Substitutions in a nanobody designed against YqjI

The target was the bacterial transcriptional regulator YqjI, with the sequence: MNSQLFAGTLEMLILELVSEGPTYGYEITQQVTNRSSNEFELKEGSLYPALHKMQRKKLLKSFWREVDGRRRKYYELTIQGQKALNEKRQEWKQFSSAIDRILGAQSGLA

The starting nanobody (VHH), numbered sequentially along the chain, was: EVQLVESGGGLVQPGGSLRLSCAASGFTFRYKFMSWVRQAPGKGLEWIGTIDYDGDTDYNPSLKSLVTISRDNSKNTLYLQMNSLRAEDTATYYCAAVFGDIVELDGYGMEYWGQGTTVTVSS

Predicted complex (target, then binder):
């Protein structure tokens, strides 16, 4: 998988996963790998810089929580984060549709 | 290679204060969650607290009023400030790098450990 293409969508993917409920860094890495059927591999070295940047942009907020004897930093969307996700989904839909139209226009030739 | 080297331990009188340092190398400190853990003579490990990459801290509730954890990402250094020390705070204090963002309350499950620095609180 082209790493620049993945990096360009990383913020959108994190926003999507966090929108489903508060979650923590390790779970985000597992979900990216699992939902992409191993096409994407998100490592801590890419994840935490992205989370840091998104917190500075006020798209996420975080809190400590204990579950089963383990304390983790959980992330959840802010109002700004939900708005950003909605905008990114819209942009992606327009972008992917435009790409599909170009690729599909070649298929009608006989 | 990864190294965590604690310093600043020693003898301190009851009621005194002490600041421990931990110099880190061999990994990307800037985005690593870091912890302090202690072990009193003859006892198990006791988690003191954890600090995230932005300086947000989470403390053992029983120690929260006595300790402050901080970090200097420009120097790859973790700090533990301890105040109003008591004889029961005599222990070996360890700097540890957390595995991902998972902190075990009993102090186990750290990715990297220092060798520890000893603090003795005694008259």
């Amino acid at each position: 998988m082209n790493s620049q293409l993945f990096a360009g969508t990383l913020e959108m993917l994190i926003l999507e996963l966090v929108s489903e409920g508060p979650t923590y860094g390790y779970e985000i890495t597992q979900q990216v790998t699992n939902r992409s059927s191993n096409e994407f591999e998100l490592k801590e070295g890419s994840l935490y810089p992205a989370l840091h940047k998104m917190q500075r942009k006020k798209l996420l907020k975080s809190f400590w929580r204990e579950v089963d004897g383990r304390r983790r930093k959980y992330y959840e969307l802010t109002i700004q984060g939900q708005k950003a996700l909605n905008e990114k989904r819209q942009e992606w839909k327009q972008f992917s549709s435009a790409i599909d139209r170009i690729l599909g226009a070649q298929s009608g030739l006989a | 290679e990864v190294q965590l080297v604690e310093s600043g331990g020693g003898l301190v009188q009851p009621g005194g204060s002490l600041r421990l340092s931990c110099a880190a190398s061999g990994f990307t400190f800037r985005y690593k969650f870091m912890s302090w853990v202690r072990q009193a003579p003859g006892k198990g490990l006791e988690w003191i607290g954890t600090i995230d990459y932005d300086g947000d801290t989470d403390y053992n509730p029983s120690l929260k009023s006595l300790v402050t954890i901080s970090r200097d990402n420009s120097k790859n250094t973790l700090y533990l400030q301890m105040n109003s020390l008591r004889a029961e705070d005599t222990a070996t204090y360890y700097c540890a790098a957390v595995f991902g963002d998972i902190v075990e309350l009993d102090g186990y499950g750290m990715e990297y450990w220092g060798q520890g620095t000893t603090v003795t609180v005694s008259s």

All structures and binding outcomes described here were computed, and none was measured.

The first design carried F33E in CDR1, and its predicted affinity decreased sharply from that of the starting sequence. Binder Phe33 had rested against target Tyr48, Trp64 and Lys73, whereas the glutamate variant could not be placed reliably on the target. A negative charge was probably a poor replacement for a ring among these aromatic neighbours, even with a lysine nearby. The starting sequence remained the parent.

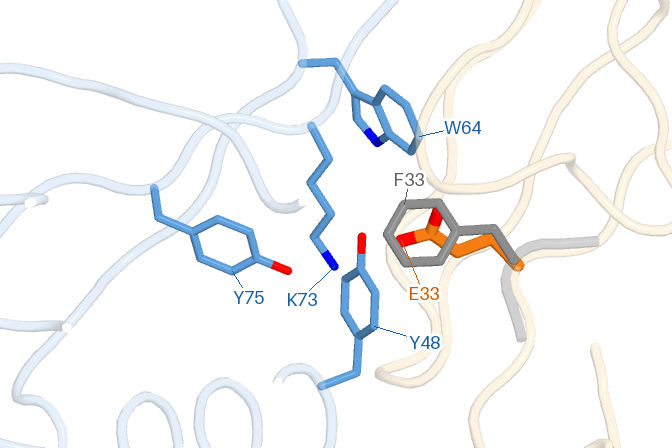
F33E beside target Tyr48, Trp64, Lys73 and Tyr75, with the old side chain in gray, the new one in orange and target residues in blue. In every panel, a dashed line is a polar contact in that particular model; the text follows the consensus of the predictions, so the two can differ.

Y31N/Y53R, spanning CDR1 and CDR2, was expected to be a much weaker binder. Binder Tyr31 had lain against target Tyr48, Pro49 and His52, while binder Tyr53 had contacted His52 and hydrogen-bonded to target Gln55 and Tyr75. No dependable complex emerged for the variant. Removing aromatic cover from this helical patch was a plausible cause, although the two substitutions could not be assessed separately.

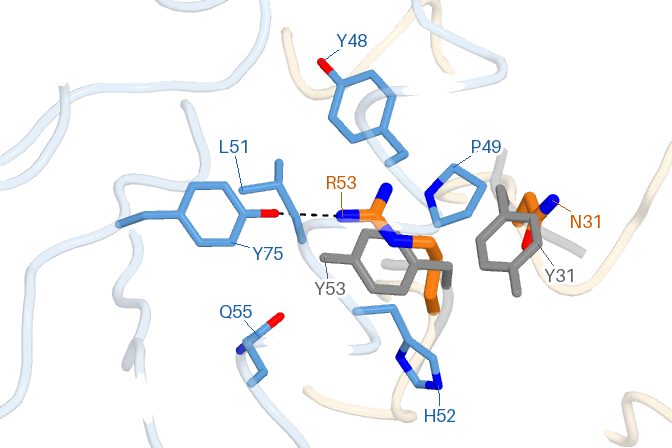
Y31N/Y53R with target Tyr48, Pro49, His52, Gln55 and Tyr75.

With G100K in CDR3, predicted affinity increased. Binder Gly100 had only grazed target Glu44 and Tyr48, whereas the lysine reached target Tyr26, lying against it and forming a hydrogen bond. The gain probably came from placing a side chain on a surface that glycine had left unused. This design became the parent sequence.

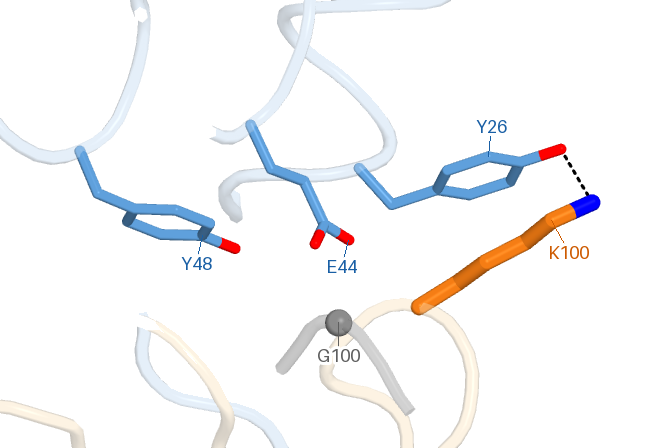
G100K near target Tyr26, Glu44 and Tyr48.

At the adjacent CDR3 position, D101Q caused a large decrease in predicted affinity. Binder Asp101 had hydrogen-bonded to the backbone of target Gly25 and Tyr26, and also to target Tyr48; with glutamine, the binding geometry was uncertain. Gly25 and Tyr26 lie at the start of a helix, where exposed backbone amides often favor a short, negatively charged acceptor. The longer, neutral glutamine presumably fitted this site poorly.

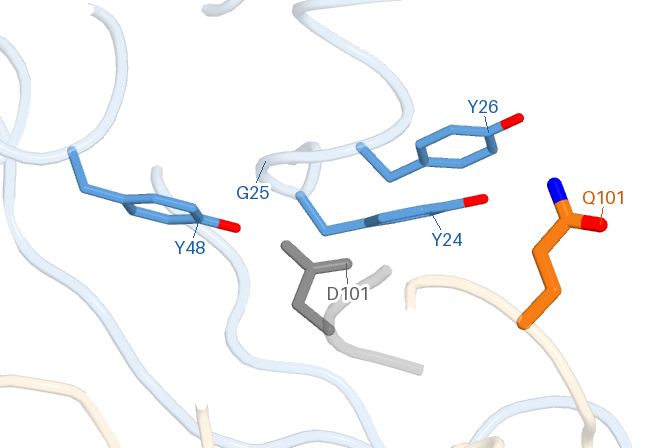
D101Q superimposed on the parent pose, with target Tyr24, Gly25, Tyr26 and Tyr48.

The D101G design was also expected to be a far weaker binder. Glycine left no side chain to bond with the target backbone at Gly25 and Tyr26 or with Tyr48, and no reliable arrangement was found. This suggested that the extra length of glutamine had not been the only problem, and that the aspartate's own interactions mattered.

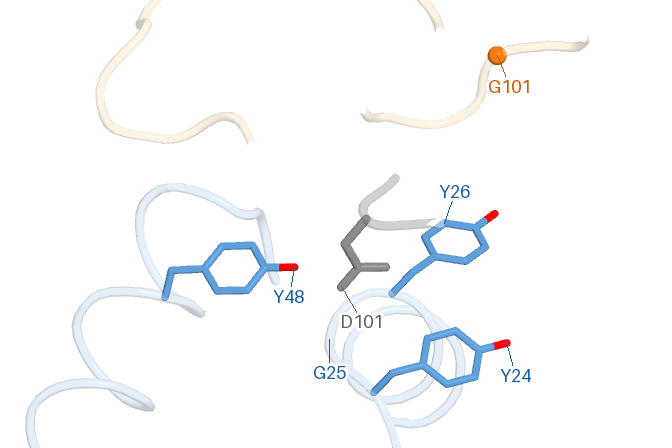
D101G overlaid on the parent pose beside target Tyr24, Gly25, Tyr26 and Tyr48.

D101Y placed an aromatic ring at the same position, and predicted affinity again decreased steeply. The complex was too uncertain for new contacts to be assigned. Despite its hydroxyl, tyrosine apparently could not reproduce the hydrogen bonds of binder Asp101. Together, the replacements pointed to a need for a compact carboxylate here, and the parent sequence kept its aspartate.

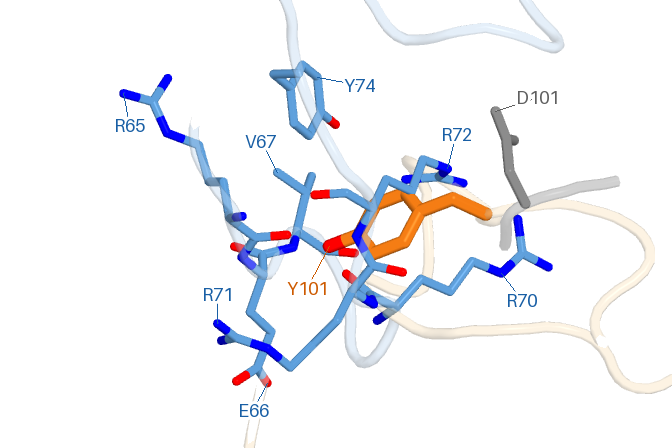
D101Y laid onto the parent pose, with target residues including Glu66, Arg70, Arg71 and Arg72.

In CDR2, D56S/T57I gave a design expected to be a weaker binder. Binder Ser56 preserved the hydrogen bond to target Trp64, but lacked the aspartate's packing and salt bridge with target Lys73. Binder Ile57 only brushed Trp64, to which Thr57 had made a backbone hydrogen bond. Binder Asp54 acquired a salt bridge to Lys73, which apparently did not make up for these losses. Either substitution could have been responsible.

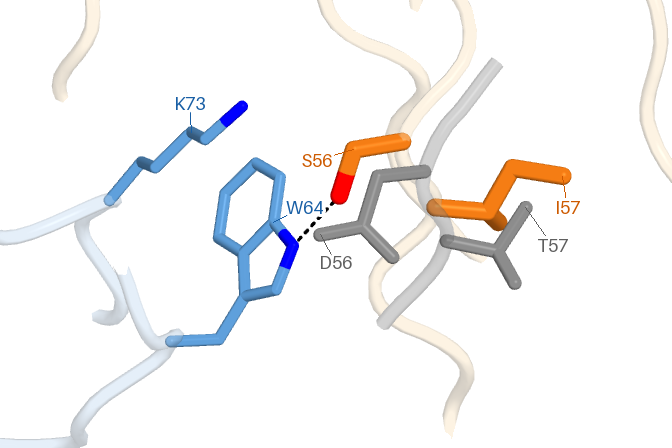
D56S/T57I next to target Trp64 and Lys73.

For the CDR3 pair V103E/L105Q, predicted affinity decreased greatly. In the parent sequence, binder Val103 and Leu105 made main-chain hydrogen bonds with target Arg71 and Gly69, respectively, and the leucine also lay against Glu66, Gly69 and Arg71. The variant had no well-defined binding mode. Although glutamate might seem suited to this arginine-rich strand, one or both polar side chains may have disturbed the backbone pairing.

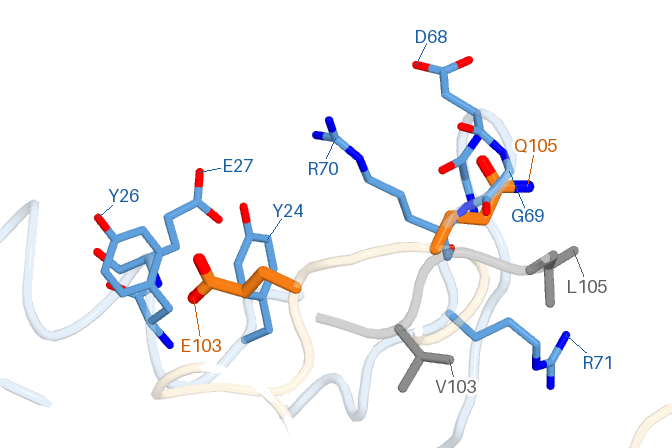
V103E/L105Q superimposed on the parent pose, with target residues including Asp68, Gly69, Arg70 and Arg71.

I102T, also in CDR3, was expected to be a much stronger binder. Like the isoleucine, binder Thr102 sat against target Arg70 and Arg72, but it added a hydrogen bond to Arg72. A small branched side chain with a hydroxyl probably suited these polar surroundings better than a purely hydrocarbon one. Elsewhere, binder Tyr31 gained contact with target Gly45, and binder Asp101 settled against target Tyr26 while coming near the like charge of target Glu44. I102T joined G100K in the parent sequence.

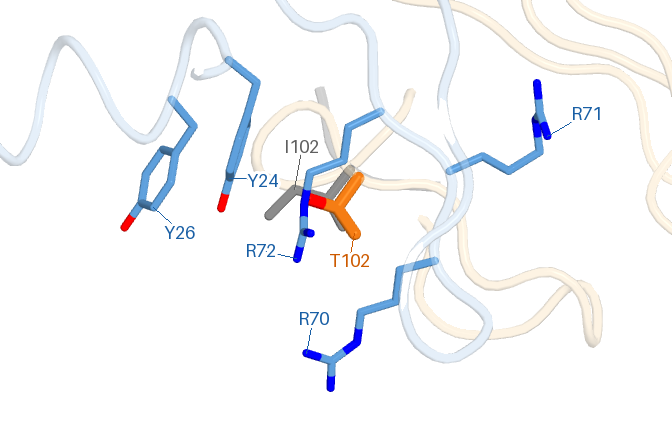
I102T with target Tyr24, Tyr26, Arg70, Arg71 and Arg72.

K100F/L105A changed two CDR3 positions, and predicted affinity increased. Whereas binder Lys100 had leaned only on target Tyr26, Phe100 nestled among Tyr26, Thr29, Glu44, Leu47 and Tyr48 and made a backbone hydrogen bond to Glu44. Binder Ala105 gave up the leucine's contacts with target Glu66 and Arg71 but stayed against Gly69, keeping the main-chain hydrogen bond.

Around these sites, binder Tyr31 exchanged target Gly45 for His52, binder Lys32 gained packing with target Glu44, and binder Tyr53 hydrogen-bonded to target Tyr75. Binder Asp101 lost both its packing on target Tyr26 and its proximity to Glu44. Better filling of the space between the target helices seemed a likely benefit, although neither substitution was tested alone. Both were carried into the parent sequence.

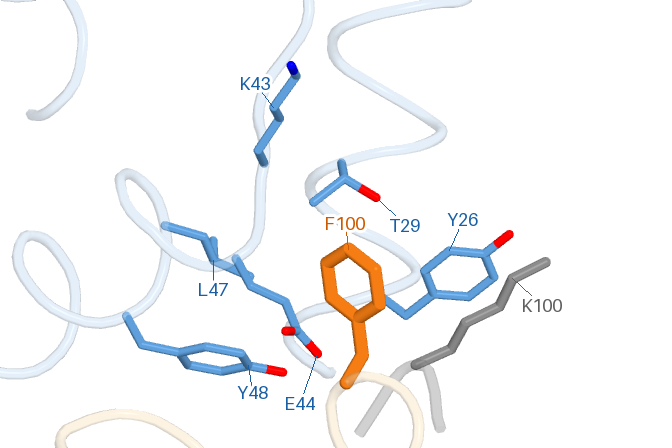
K100F among target Tyr26, Thr29, Glu44, Leu47 and Tyr48, with the previous binder laid onto the new pose.

R30Q in CDR1 left predicted affinity essentially unchanged. Binder Arg30 had made only marginal contact with target His52, and the glutamine formed no persistent contact with the target. The position appeared to contribute little, and the substitution was not retained.

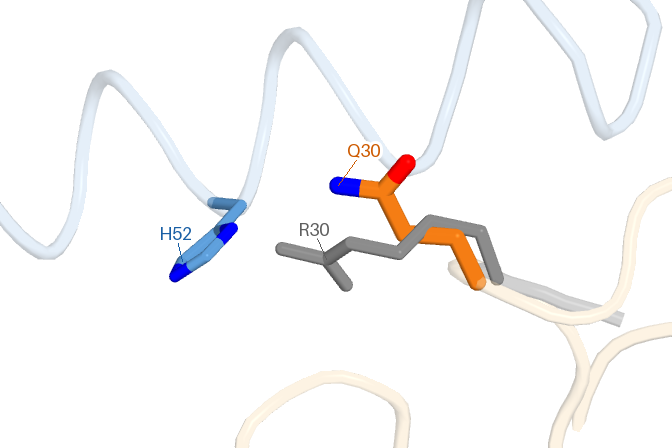
R30Q near target His52.

The V103I design was expected to bind about as well as the parent sequence. This CDR3 residue kept its main-chain hydrogen bond with target Arg71, and the larger side chain added packing against that arginine. Meanwhile, binder Asp101 lost a backbone hydrogen bond to target Tyr48. The changes may have offset one another, and valine was kept.

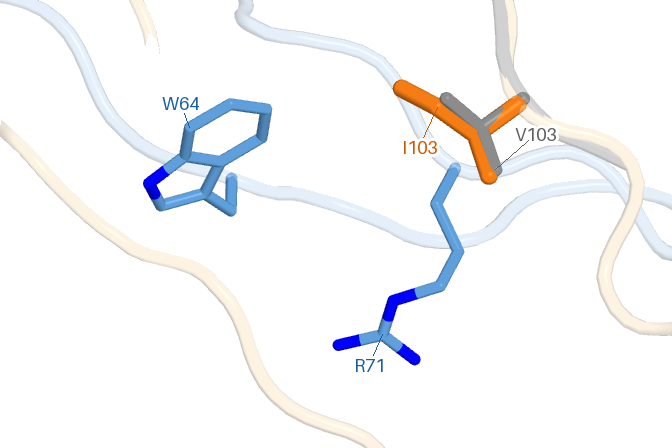
V103I beside target Trp64 and Arg71.

When F100N/V103W was introduced into CDR3, predicted affinity decreased. Binder Asn100 touched only Tyr26 of the target pocket that phenylalanine had occupied. Binder Trp103 maintained the backbone pairing and spread over target Trp64, Arg71 and Arg72. Among other rearrangements, binder Tyr31, Lys32 and Thr50 lost their packing with target His52, Glu44 and Trp64, respectively. The emptier pocket may have outweighed the tryptophan's new contacts, or the tryptophan may itself have been disruptive.

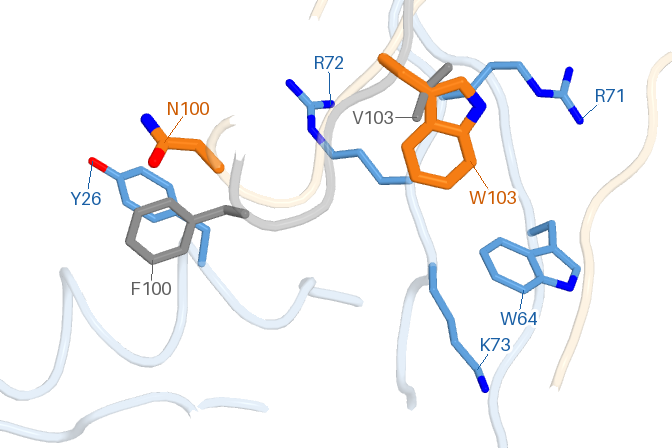
F100N/V103W with target Tyr26, Trp64, Arg71 and Arg72, the previous binder being laid onto the new pose.

F100P alone was expected to give a far weaker binder. Proline retained contact with target Glu44, but lost the backbone hydrogen bond to it and the packing with Tyr26, Thr29, Leu47 and Tyr48. Binder Lys32, Phe33 and Asp56 also ceased to pack against target Glu44, Tyr48 and Trp64, respectively. This supported an important role for binder Phe100, though proline's constrained backbone may also have distorted the loop.

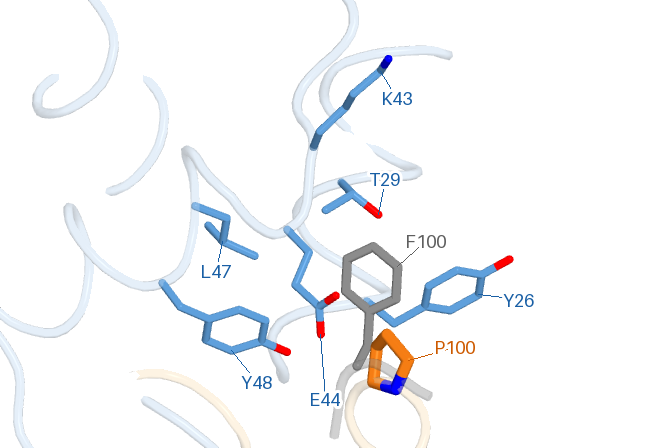
F100P among target Tyr26, Thr29, Glu44, Leu47 and Tyr48.

F100Y/V103T brought a large decrease in predicted affinity. No trustworthy complex was obtained, so contacts could not explain the result. Each substitution put a hydroxyl on a nonpolar binder side chain, one in the pocket lined by target Tyr26 and Leu47 and the other beside target Arg71. The pocket may not have accommodated a polar tip, but an effect of the threonine could not be excluded.

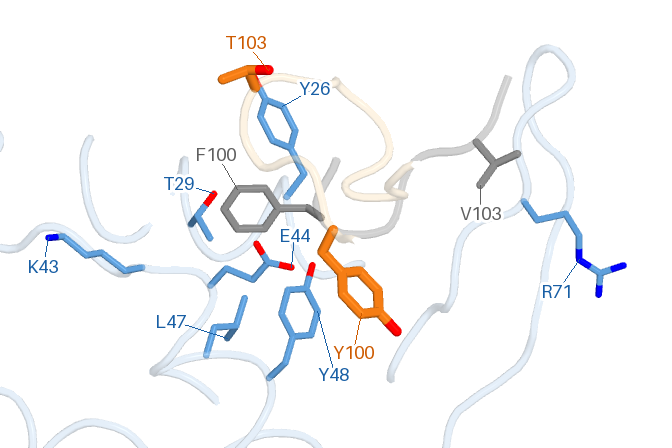
F100Y/V103T with target Tyr26, Thr29, Glu44, Leu47, Tyr48 and Arg71.

The design carrying F33W/D56F, in CDR1 and CDR2, was expected to be a much weaker binder. Binder Trp33 kept the phenylalanine's target partners, Tyr48, Trp64 and Lys73. Binder Phe56, however, scarcely reached Trp64 and Lys73, and lacked the aspartate's hydrogen bond and salt bridge to them. Hydrogen bonds from binder Tyr53 to target Gln55 and from binder Asp101 to target Tyr48 also disappeared. The missing charge, the larger ring at position 33, or both could have accounted for the result.

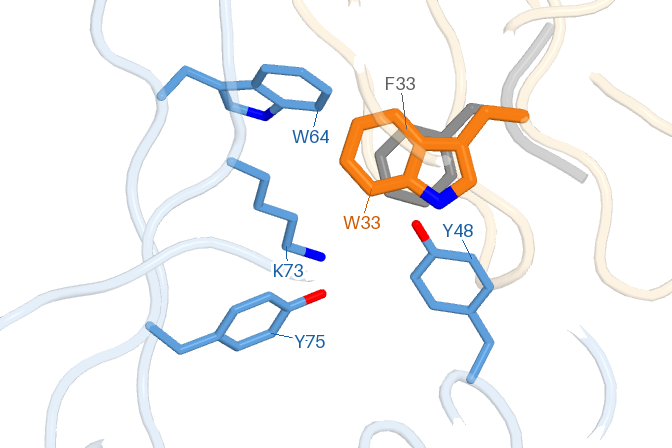
F33W beside target Tyr48, Trp64, Lys73 and Tyr75.

With F33A/D58E in the same two loops, predicted affinity decreased markedly. Binder Ala33 made no lasting contact with the target patch that Phe33 had covered. Binder Glu58 stayed against target Trp64 but lost the aspartate's salt bridge to target Arg71, suggesting that reach mattered as well as charge. The backbone hydrogen bond from binder Thr57 to Trp64 was also lost, and new contacts from binder Asp54 and Asp101 to target Lys73 apparently did not compensate. The share of each substitution remained unresolved.

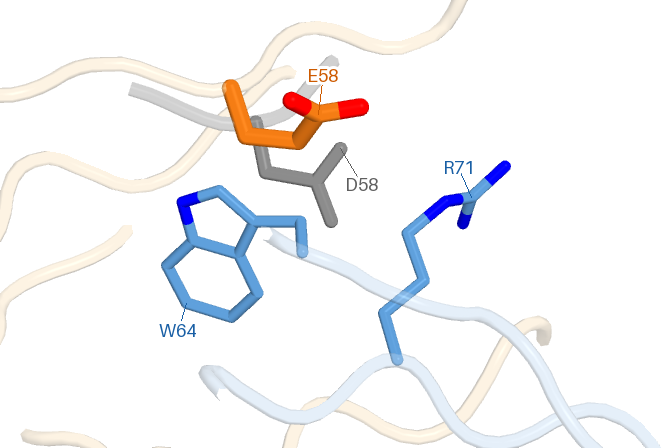
D58E next to target Trp64 and Arg71.

Y31F in CDR1 made no appreciable difference to predicted affinity. Binder Phe31 covered target Tyr48, Pro49 and His52 just as the tyrosine had, which implied that the hydroxyl was dispensable. The parent sequence was left as it was.

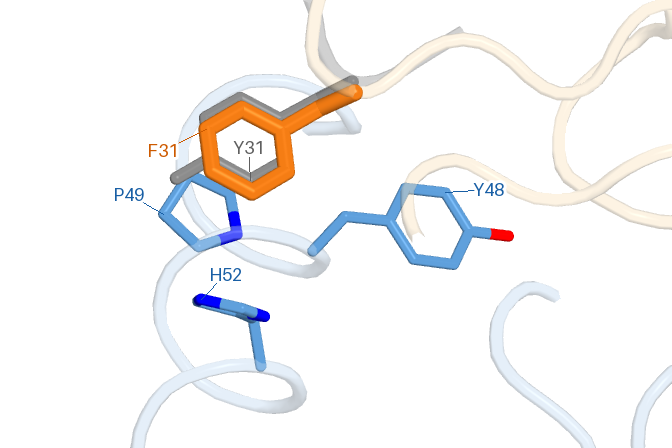
Y31F with target Tyr48, Pro49 and His52.

The best design overall carried G100F/I102T/L105A relative to the start. It was expected to be a far stronger binder than the starting nanobody, and its interface was modelled with confidence.

Its sequence was: EVQLVESGGGLVQPGGSLRLSCAASGFTFRYKFMSWVRQAPGKGLEWIGTIDYDGDTDYNPSLKSLVTISRDNSKNTLYLQMNSLRAEDTATYYCAAVFFDTVEADGYGMEYWGQGTTVTVSS

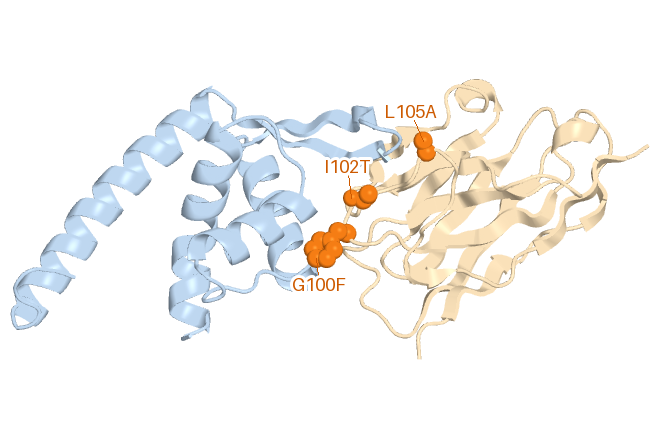
The final complex, with the target in pale blue, the binder in pale orange and side chains that differ from the start as orange spheres.

Taken together, the predictions favored a binder whose CDR3 combined phenylalanine at position 100 in the pocket around target Tyr26 and Leu47, aspartate at 101 against the backbone of target Gly25 and Tyr26, and threonine at 102 beside target Arg70 and Arg72. Binder positions 103 and 105 paired with the target through their main chains and accepted modest nonpolar side chains, valine or isoleucine at 103 and leucine or alanine at 105. Between them, binder Glu104 formed a salt bridge with target Arg70, though it was never varied.

Outside CDR3, the favored designs had aromatic rings at binder positions 31, 33 and 53, covering the target surface around Tyr48, His52 and Trp64, and aspartates at 52, 56 and 58 facing target Lys73 and Arg71. Support for most of these came from modelled contacts or paired substitutions. Binder Arg30 and the hydroxyl of Tyr31 appeared to matter little. The predictions argued most directly against replacing binder Asp101, putting glutamate at 33 or putting proline at 100. Less directly, they disfavored asparagine or tyrosine at 100, polar side chains at 103 and 105, resizing Phe33, and giving up the CDR2 aspartates at 56 and 58.